# A nanobody against an ArsR family regulator

Our target was a transcriptional regulator of the ArsR family, from Actinomycetes. Its site was mostly helical, with leucines, alanines and other hydrophobic residues lying alongside a few charged ones.

Here is the target sequence: MGHRAEPEHTDPADVPIQTALAALADPVRLQLVRELASADDWERACGTFNVPVGKAGLSHHFAVLRTAGLLEQRDKGPKRVNRLRRPEFEARFPGLLSLVLRDA

And here is the starting nanobody: EVQLVESGGGLVQPGGSLRLSCAASGRISNIFIMGWFRQAPGQEREFVALILWKGSSTDYSDSAKGRFTISRDNAKNTVYLQMNSLKPEDTGVYFCAAVVRSPDGKFYWGQGTQVTVSS

Co-folded model of the target and the binder:
């Protein structure tokens, strides 16, 4: 049961490259992106990621990823589920996500 | 804190070549990506090329593909941009950038080097 406001998202087409690079520079956010890249859309709920941060830290990282056009979130009942916006992000920044994920 | 010093800019005729250098110093162990951006008068700074600090993976803007090559010399902590087949539209100030691994994703910029492609 959740009456929280819907998360705000930035259209990848409107994201400056500096914002995208800054979002991908943090090891926790890079791990989140990597886990999302290996899952189907909407399969991973927020609490399922293997990262060394608490709820408040994780919420912050999700907000940064949403602002960077990398993450889409959706409420599914009491859970918030996640999708990597890979097609949209690749269209905006060709090759960038693949470059970053290759050399983890 | 990271310091970046560009060099290699200049005046060149259309079709010519230049090689830009960017020497990195300071706390460079946490650099994630280095790259080149450029800015023409009255325009926003635009992406040209990126290279991962660890490894050889690179990425280029559409305008740079096939003409420009980014590379790194690990011994000198220096990134290069080899620019071939230069066109007047390549004219601008070229900035080296470094992105460090950090929660804030801090950017460090050089002061820029002027490239002018003109008859």
């Amino acid at each position: 049961m959740g009456h929280r406001a819907e998360p705000e998202h930035t259209d990848p087409a409107d994201v400056p490259i500096q914002t995208a690079l800054a979002a991908l520079a943090d090891p926790v956010r890079l791990q989140l992106v990597r886990e999302l890249a290996s899952a189907d859309d909407w399969e991973r709920a927020c609490g399922t990621f293997n990262v060394p941060v608490g709820k408040a830290g994780l919420s912050h990282h999700f907000a940064v990823l949403r602002t960077a056009g990398l993450l889409e979130q959706r409420d599914k009942g009491p859970k918030r589920v996640n999708r990597l916006r890979r097609p949209e992000f690749e269209a905006r920044f060709p090759g960038l996500l693949s470059l970053v994920l290759r050399d983890a | 804190e990271v310091q970046l010093v560009e060099s290699g800019g200049g005046l060149v005729q259309p079709g010519g070549s230049l090689r830009l250098s960017c020497a990195a110093s300071g706390r460079i162990s946490n650099i994630f990506i280095m790259g080149w951006f450029r800015q023409a008068p009255g325009q926003e700074r635009e992406f040209v090329a990126l290279i991962l600090w660890k490894g050889s993976s690179t990425d280029y803007s559409d305008s740079a593909k096939g003409r420009f090559t980014i590379s790194r010399d690990n011994a000198k902590n220096t990134v290069y941009l080899q620019m071939n087949s230069l066109k007047p539209e390549d004219t601008g100030v070229y900035f080296c950038a470094a992105v460090v691994r950090s929660p804030d994703g801090k950017f460090y910029w050089g002061q820029g080097t002027q490239v002018t492609v003109s008859s």

Numbering runs sequentially along each chain, without any antibody scheme. Every structure and outcome here was computed by a model, and none was checked by experiment.

At the start, the binder's CDR1 loop lay against target Leu24, Ala25 and Val100, while CDR2 met Leu21, Gly95 and Leu99. CDR3 reached target Gln18, Leu21 and Arg29, and framework aromatics covered Ile17 and Gln18. Each trial mutated the best design so far, which I'll call the parent.

## The hydrophobic patch around target Leu21

The first trial combined three binder mutations: leucine 50 to alanine, serine 102 to glycine and proline 103 to aspartate. Together they were predicted to diminish binding. In CDR2, Ala50 gave up the packing on target Leu21. In CDR3, Asp103 gained a salt bridge to target Arg29 and a hydrogen bond to His60, but sat near the negative Asp26. Lost packing or charge repulsion may have outweighed the gains, though no single mutation could be blamed.

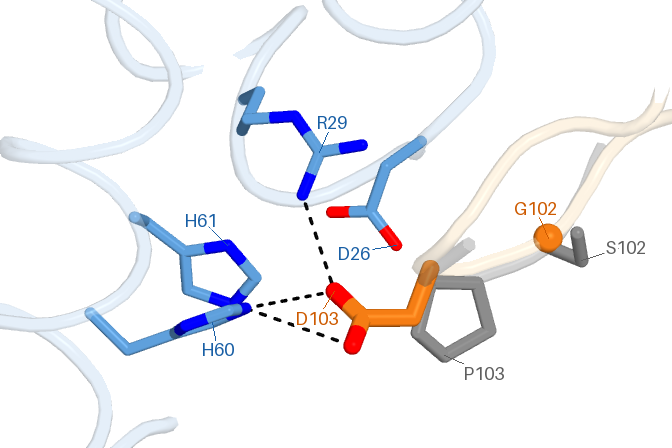
Proline 103 to aspartate and serine 102 to glycine, with old side chains gray, new ones orange, and target Asp26, Arg29, His60 and His61 blue. Throughout, dashed lines are the polar contacts of just the one model drawn; only those that persist from model to model count as bonds in the text.

Next came leucine 50 to phenylalanine, and predicted affinity was lower. The ring kept the contact with target Leu21 and reached Ile17, but the binder's Phe47 lost its own hold on Ile17. The larger side chain seemed to displace a useful neighbor.

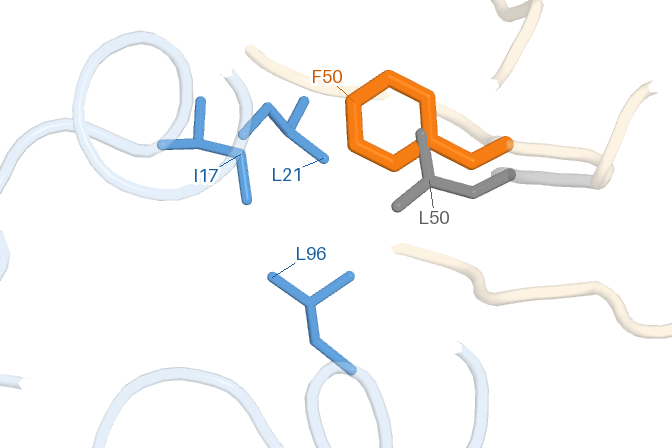
Leucine 50 to phenylalanine, with target Ile17, Leu21 and Leu96.

In CDR1, phenylalanine 32 to methionine was predicted to be severely damaging. The ring had rested on target Leu24, Ala25 and Val100, and without it the model could not place the binder reliably. Methionine is hydrophobic too, so this patch probably needed the breadth and rigidity of a ring.

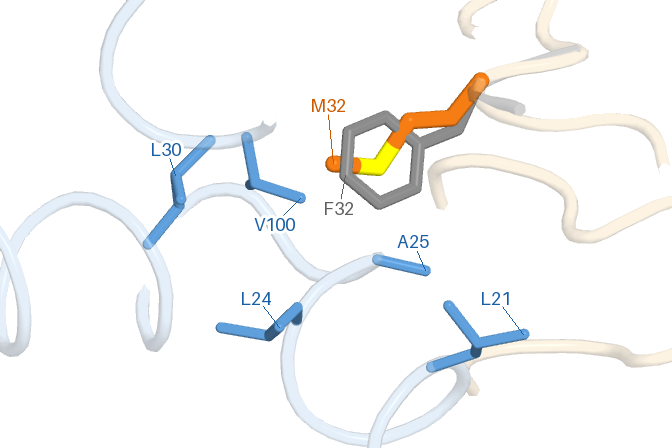
Phenylalanine 32 to methionine, with target Leu21, Leu24, Ala25 and Val100.

Changing phenylalanine 107 to histidine, in CDR3, made the design far less likely to bind, by the model. Phe107 had covered target Gln18 and Leu21, and the mutant had no dependable binding arrangement. A smaller, more polar ring was presumably a poor partner for that leucine.

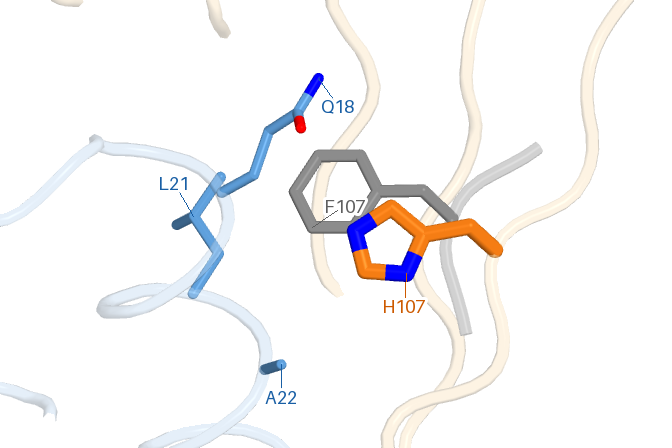
Phenylalanine 107 to histidine, with target Gln18, Leu21 and Ala22.

## The loops facing target Ala25 and Asp103

Also in CDR3, glycine 105 to methionine was predicted to diminish binding sharply. The glycine had only grazed target Ala22 and Ala25, yet its replacement left the binder's position uncertain. A light contact need not mean spare room, and there may have been none for a long side chain.

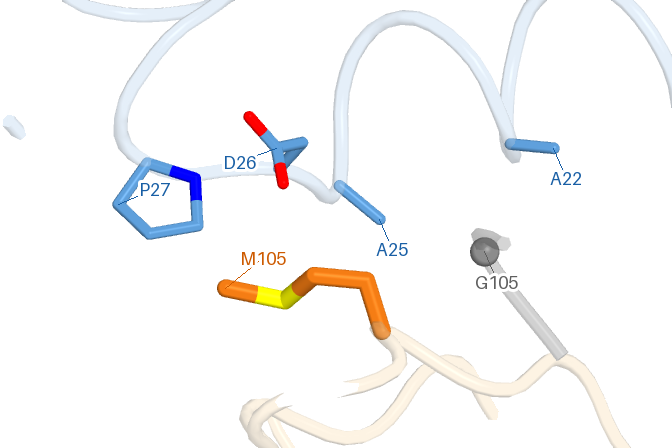
Glycine 105 to methionine, with target Ala22, Ala25, Asp26 and Pro27.

Serine 102 to glycine, this time alone, was predicted to boost binding. Serine had brushed target Ala25, Asp26 and Arg29, whereas glycine made a backbone-to-backbone hydrogen bond with Ala25. Glycine allows unusual backbone angles and close approach, which plausibly let CDR3 settle against the helix. This design became the parent, and it suggested that the first trial's loss had come from the accompanying mutations.

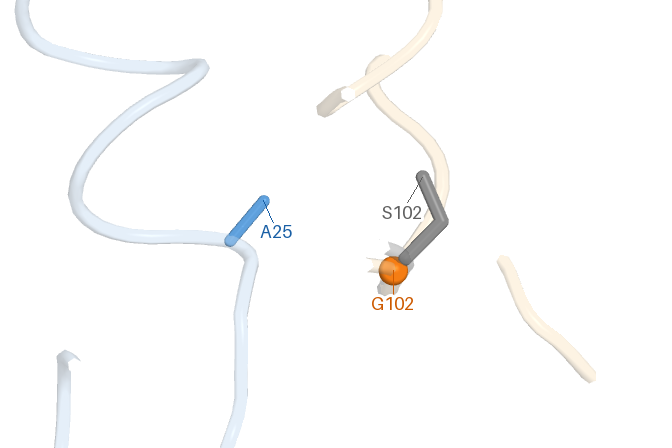
Serine 102 to glycine, with target Ala25.

Over in CDR2, glycine 55 to arginine gave higher predicted affinity. The glycine had made no lasting contact, but arginine lay against target Asp103 and hydrogen-bonded to it through its own backbone. Binder Ile33, Phe37 and Leu52 gained packing, while Asp59 and Val99 lost some. Despite the opposite charges, no salt bridge appeared, so the benefit may have come from added contact and a subtle reseating. Arg55 was carried forward.

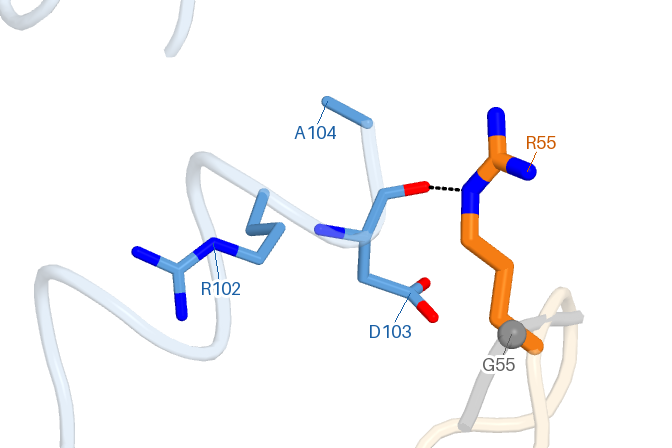
Glycine 55 to arginine, with target Arg102, Asp103 and Ala104.

Mutating the binder's valine 100 to tryptophan was predicted to be tolerated, without a clear gain. Both side chains merely skimmed target Ala25, although neighboring Arg101 in CDR3 picked up packing on target Pro27. The large ring apparently found little to cover, and the parent stayed as it was.

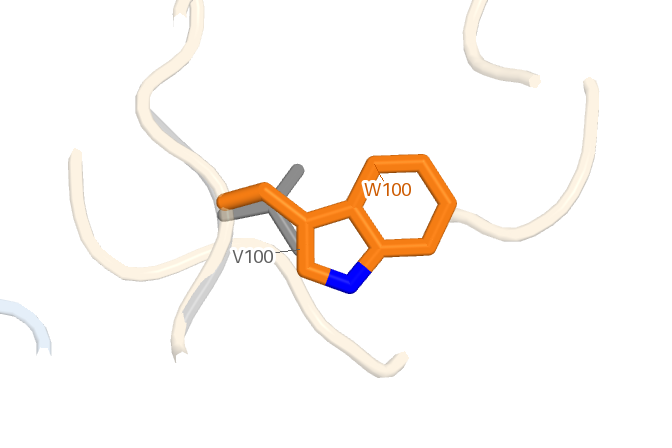
Valine 100 to tryptophan in the binder, with no target residue near enough to draw.

With glycine 105 to threonine, predicted affinity was much lower. Threonine pressed on target Ala22 and Ala25, which glycine had scarcely reached. However, the backbone hydrogen bonds from binder Gly102 to target Ala25 and from binder Pro103 to target Arg29 disappeared. The branched side chain probably propped the loop away from the helix, trading valuable bonds for a little packing.

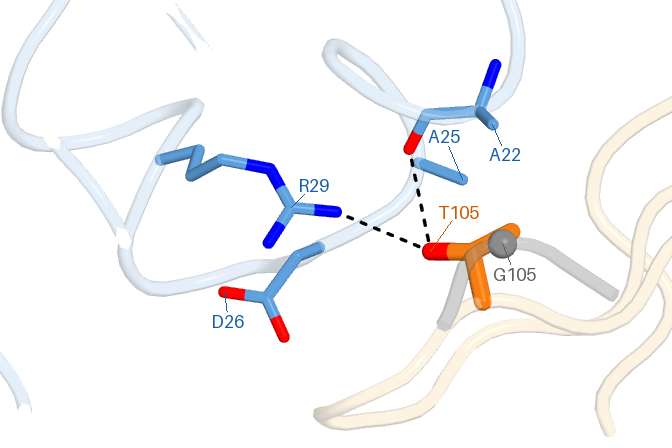
Glycine 105 to threonine, with target Ala22, Ala25, Asp26 and Arg29.

Glycine 102 to asparagine was predicted to be damaging. The backbone bond to target Ala25 gave way to faint contacts with Ala25, Asp26 and Arg29, just as with the original serine. That supported the idea that this binder position worked best without a side chain.

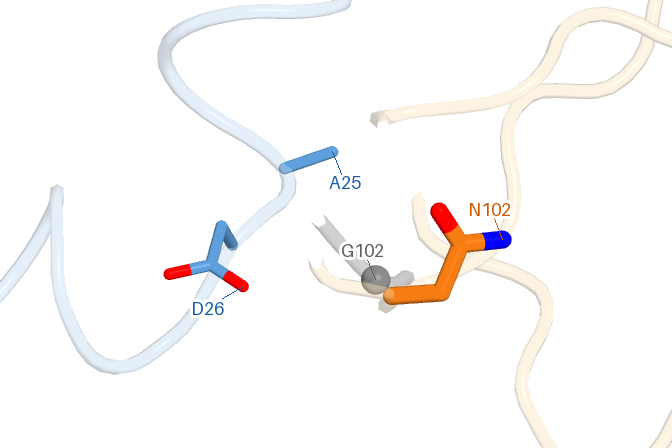
Glycine 102 to asparagine, with target Ala25 and Asp26.

Further along CDR3, aspartate 104 to glutamate left predicted affinity about the same. Either acid made only glancing contact with target Ala22, so lengthening the side chain while keeping its charge seemed to matter little. The mutation was not kept.

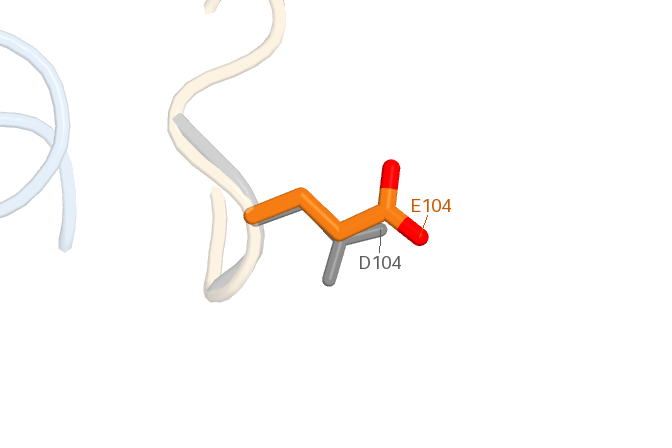
Aspartate 104 to glutamate, with no target residue close enough to show.

## The surface spanning target Leu21, Ala25 and Leu99

Threonine 58 to tryptophan, in CDR2, was predicted to diminish binding greatly. Neither residue did more than brush target Leu99, but packing changed elsewhere. Binder Ile33, Phe37 and Leu52 came away from target Leu21, Gln18 and Val100, respectively, while binder Val99 regained Leu21. Accommodating the bulky ring may have shifted the whole binding face.

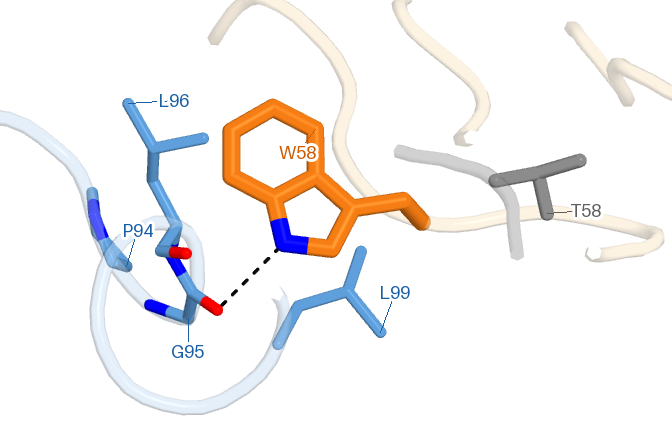
Threonine 58 to tryptophan, with target Pro94, Gly95, Leu96 and Leu99.

Leucine 50 to valine made the design less likely to bind, by the model. The shorter side chain no longer reached target Leu21, and binder Leu52 lost its packing on target Val100. Binder Arg55 and Arg101 formed salt bridges with target Asp103, though Arg55 lost its backbone bond there. Those charge pairs apparently could not compensate. Set beside alanine and phenylalanine, valine suggested that leucine was the best-fitting size.

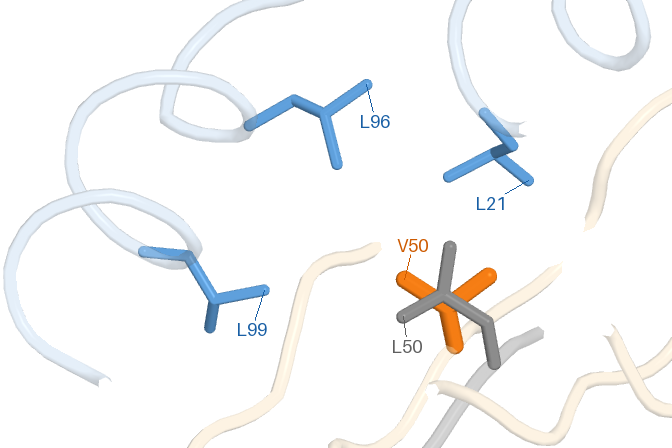
Leucine 50 to valine, with target Leu21, Leu96 and Leu99.

Back in CDR3, glycine 105 to alanine was predicted to be tolerated, with no advantage over the parent, which kept its glycine. Alanine still lightly touched target Ala22 and Ala25, and binder Asp104 gained a hydrogen bond to target His60. The loop's backbone bonds survived, so a methyl group seemed to fit where threonine and methionine had not.

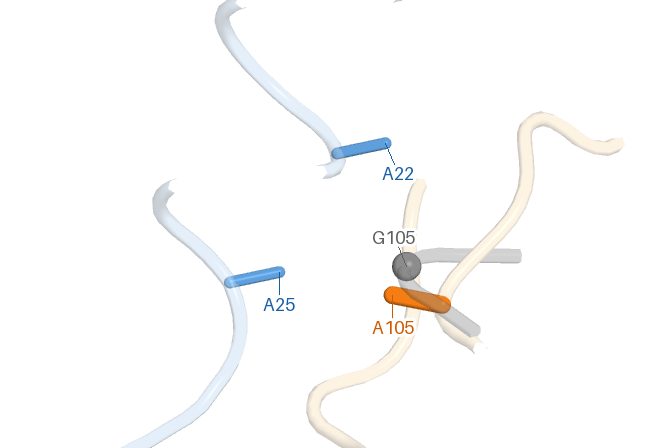
Glycine 105 to alanine, with target Ala22 and Ala25.

## CDR2 and the target's C-terminal stretch

After serine 57 to alanine, predicted affinity was essentially unchanged. The residue's packing moved from target Leu99 to Arg102. Other contacts were traded as well: binder Leu50 gained target Leu99, for example, while binder Ile33 lost Leu21. Gains and losses appeared to cancel, and serine stayed.

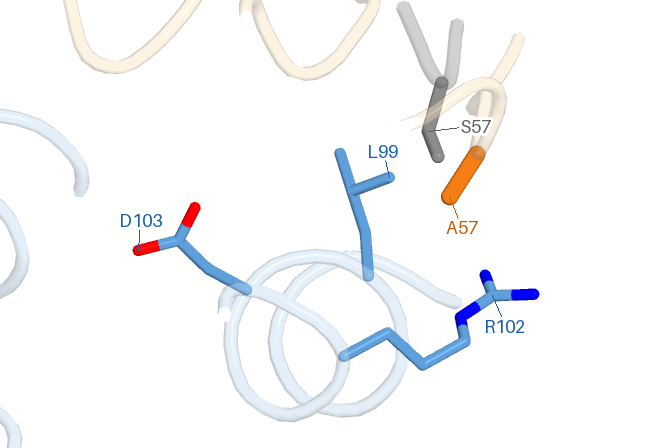
Serine 57 to alanine, with target Leu99, Arg102 and Asp103.

Lysine 54 to serine was predicted to diminish binding. Lysine had hovered at target Asp103 and Ala104. Serine made a hydrogen bond to that aspartate, but binder Arg55 lost its backbone bond to it. The exchange may have been a poor one, and removing a positive charge near an acidic residue could have added to the cost.

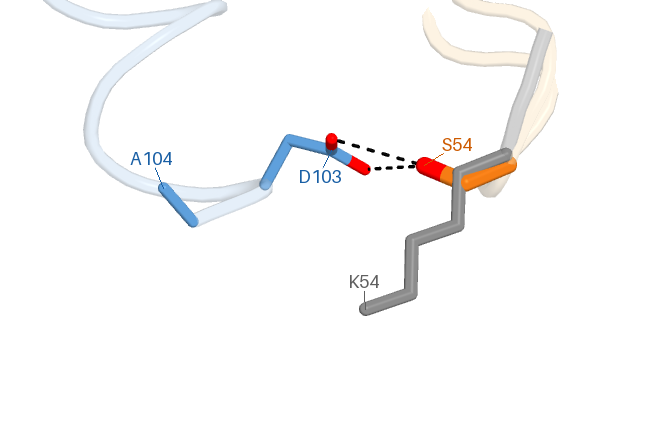
Lysine 54 to serine, with target Asp103 and Ala104.

The next trial combined phenylalanine 32 to threonine, threonine 58 to leucine and glycine 102 to leucine. The set was predicted to be highly damaging, and the model found no trustworthy placement for the binder. It removed the ring that covered target Leu24, Ala25 and Val100, added bulk near Leu99, and replaced the glycine bonded to Ala25. Each position had already looked sensitive, so any or all could have contributed.

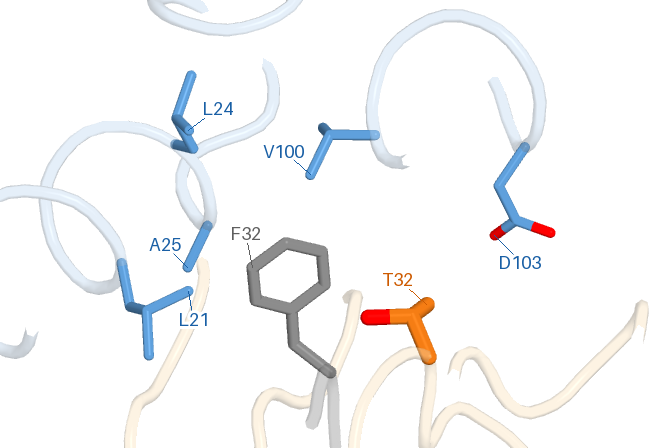
Phenylalanine 32 to threonine, with target Leu21, Leu24, Ala25 and Val100.

Another trial combined isoleucine 28 to threonine, asparagine 30 to serine and aspartate 59 to tyrosine. This set was predicted to be advantageous, and all three mutations entered the parent. Positions 28 and 30, in CDR1, had no stable target contact before or after. In CDR2, Asp59 had only skirted target Pro94, Leu96 and Leu99, whereas tyrosine packed against them and hydrogen-bonded to the Pro94 backbone. A ring with a polar tip suits such a hydrophobic edge, making Tyr59 the likeliest contributor, although it was never tested alone.

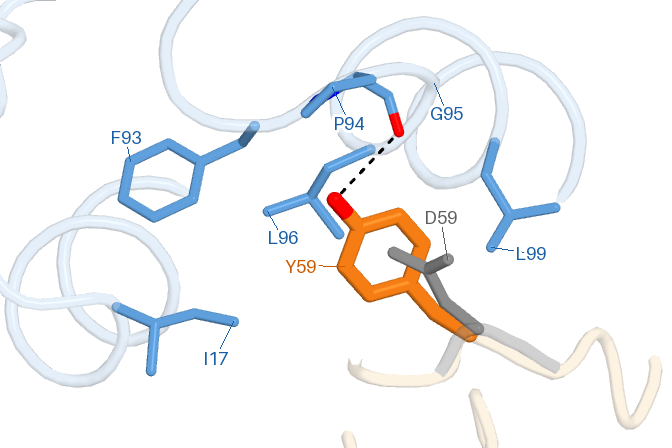
Aspartate 59 to tyrosine, with target Phe93, Pro94, Leu96 and Leu99.

Then came serine 57 to threonine, glycine 102 to proline and proline 103 to lysine, and predicted affinity was far lower. Thr57 stayed against target Leu99 but lacked the hydrogen bond that serine made to Asp103 in this parent. CDR3 lost its backbone bonds to target Ala25 and Arg29, and binder Tyr59 no longer packed against Pro94. Proline restricts the backbone and has no amide hydrogen, so a reshaped CDR3 was a plausible cause, though the mutations' effects could not be separated.

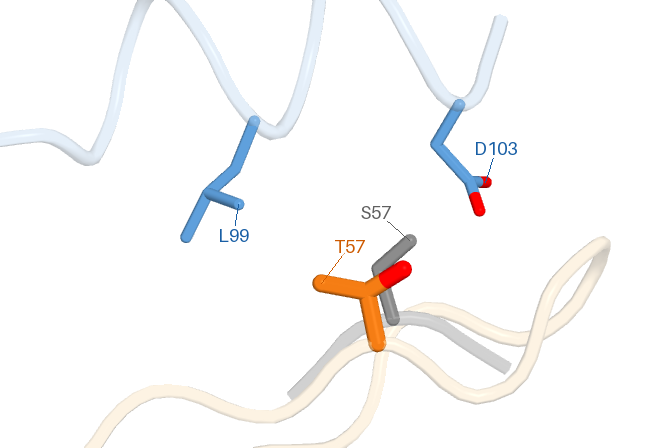
Serine 57 to threonine, with target Leu99 and Asp103.

## The whole interface

The best design carried serine 102 to glycine, glycine 55 to arginine, isoleucine 28 to threonine, asparagine 30 to serine and aspartate 59 to tyrosine. Its predicted affinity was far higher than the starting nanobody's, and its interface was modelled with confidence.

Here is its sequence: EVQLVESGGGLVQPGGSLRLSCAASGRTSSIFIMGWFRQAPGQEREFVALILWKRSSTYYSDSAKGRFTISRDNAKNTVYLQMNSLKPEDTGVYFCAAVVRGPDGKFYWGQGTQVTVSS

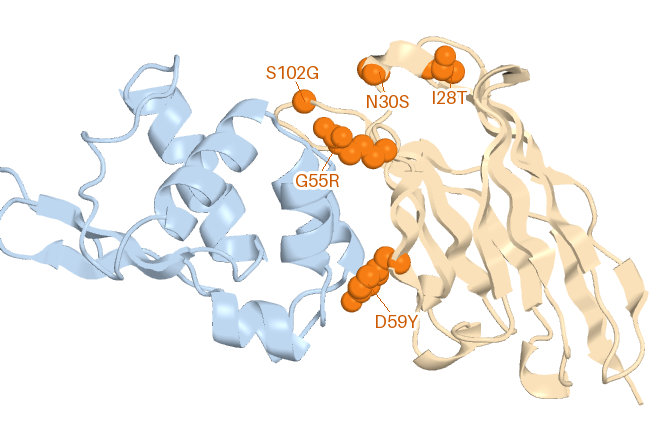
The final complex, with the target pale blue, the binder pale orange and side chains that differ from the start as orange spheres.

So what did this target want from a binder? The predictions favored a closely fitted hydrophobic center: phenylalanine at 32 against target Leu24, Ala25 and Val100, phenylalanine at 107 against Gln18 and Leu21, and leucine at 50 against Leu21. Binder Ile33, Phe37 and Phe47 completed that surface, though they were never varied.

In CDR3, the predictions favored a backbone lying close to the target, with Gly102 and Pro103 bonding to target Ala25 and Arg29, and glycine or alanine at 105. In CDR2, they favored Lys54 and Arg55 beside target Asp103, a small residue at 57 near Leu99, and probably tyrosine at 59 over Pro94, Leu96 and Leu99.

They argued against replacing the binder's central phenylalanines, resizing Leu50, adding a side chain at 102, or putting bulk at 58 or 105. Above all, they favored adding contacts while preserving the central packing and backbone hydrogen bonds, because new salt bridges or side-chain contacts did not make up for losing those.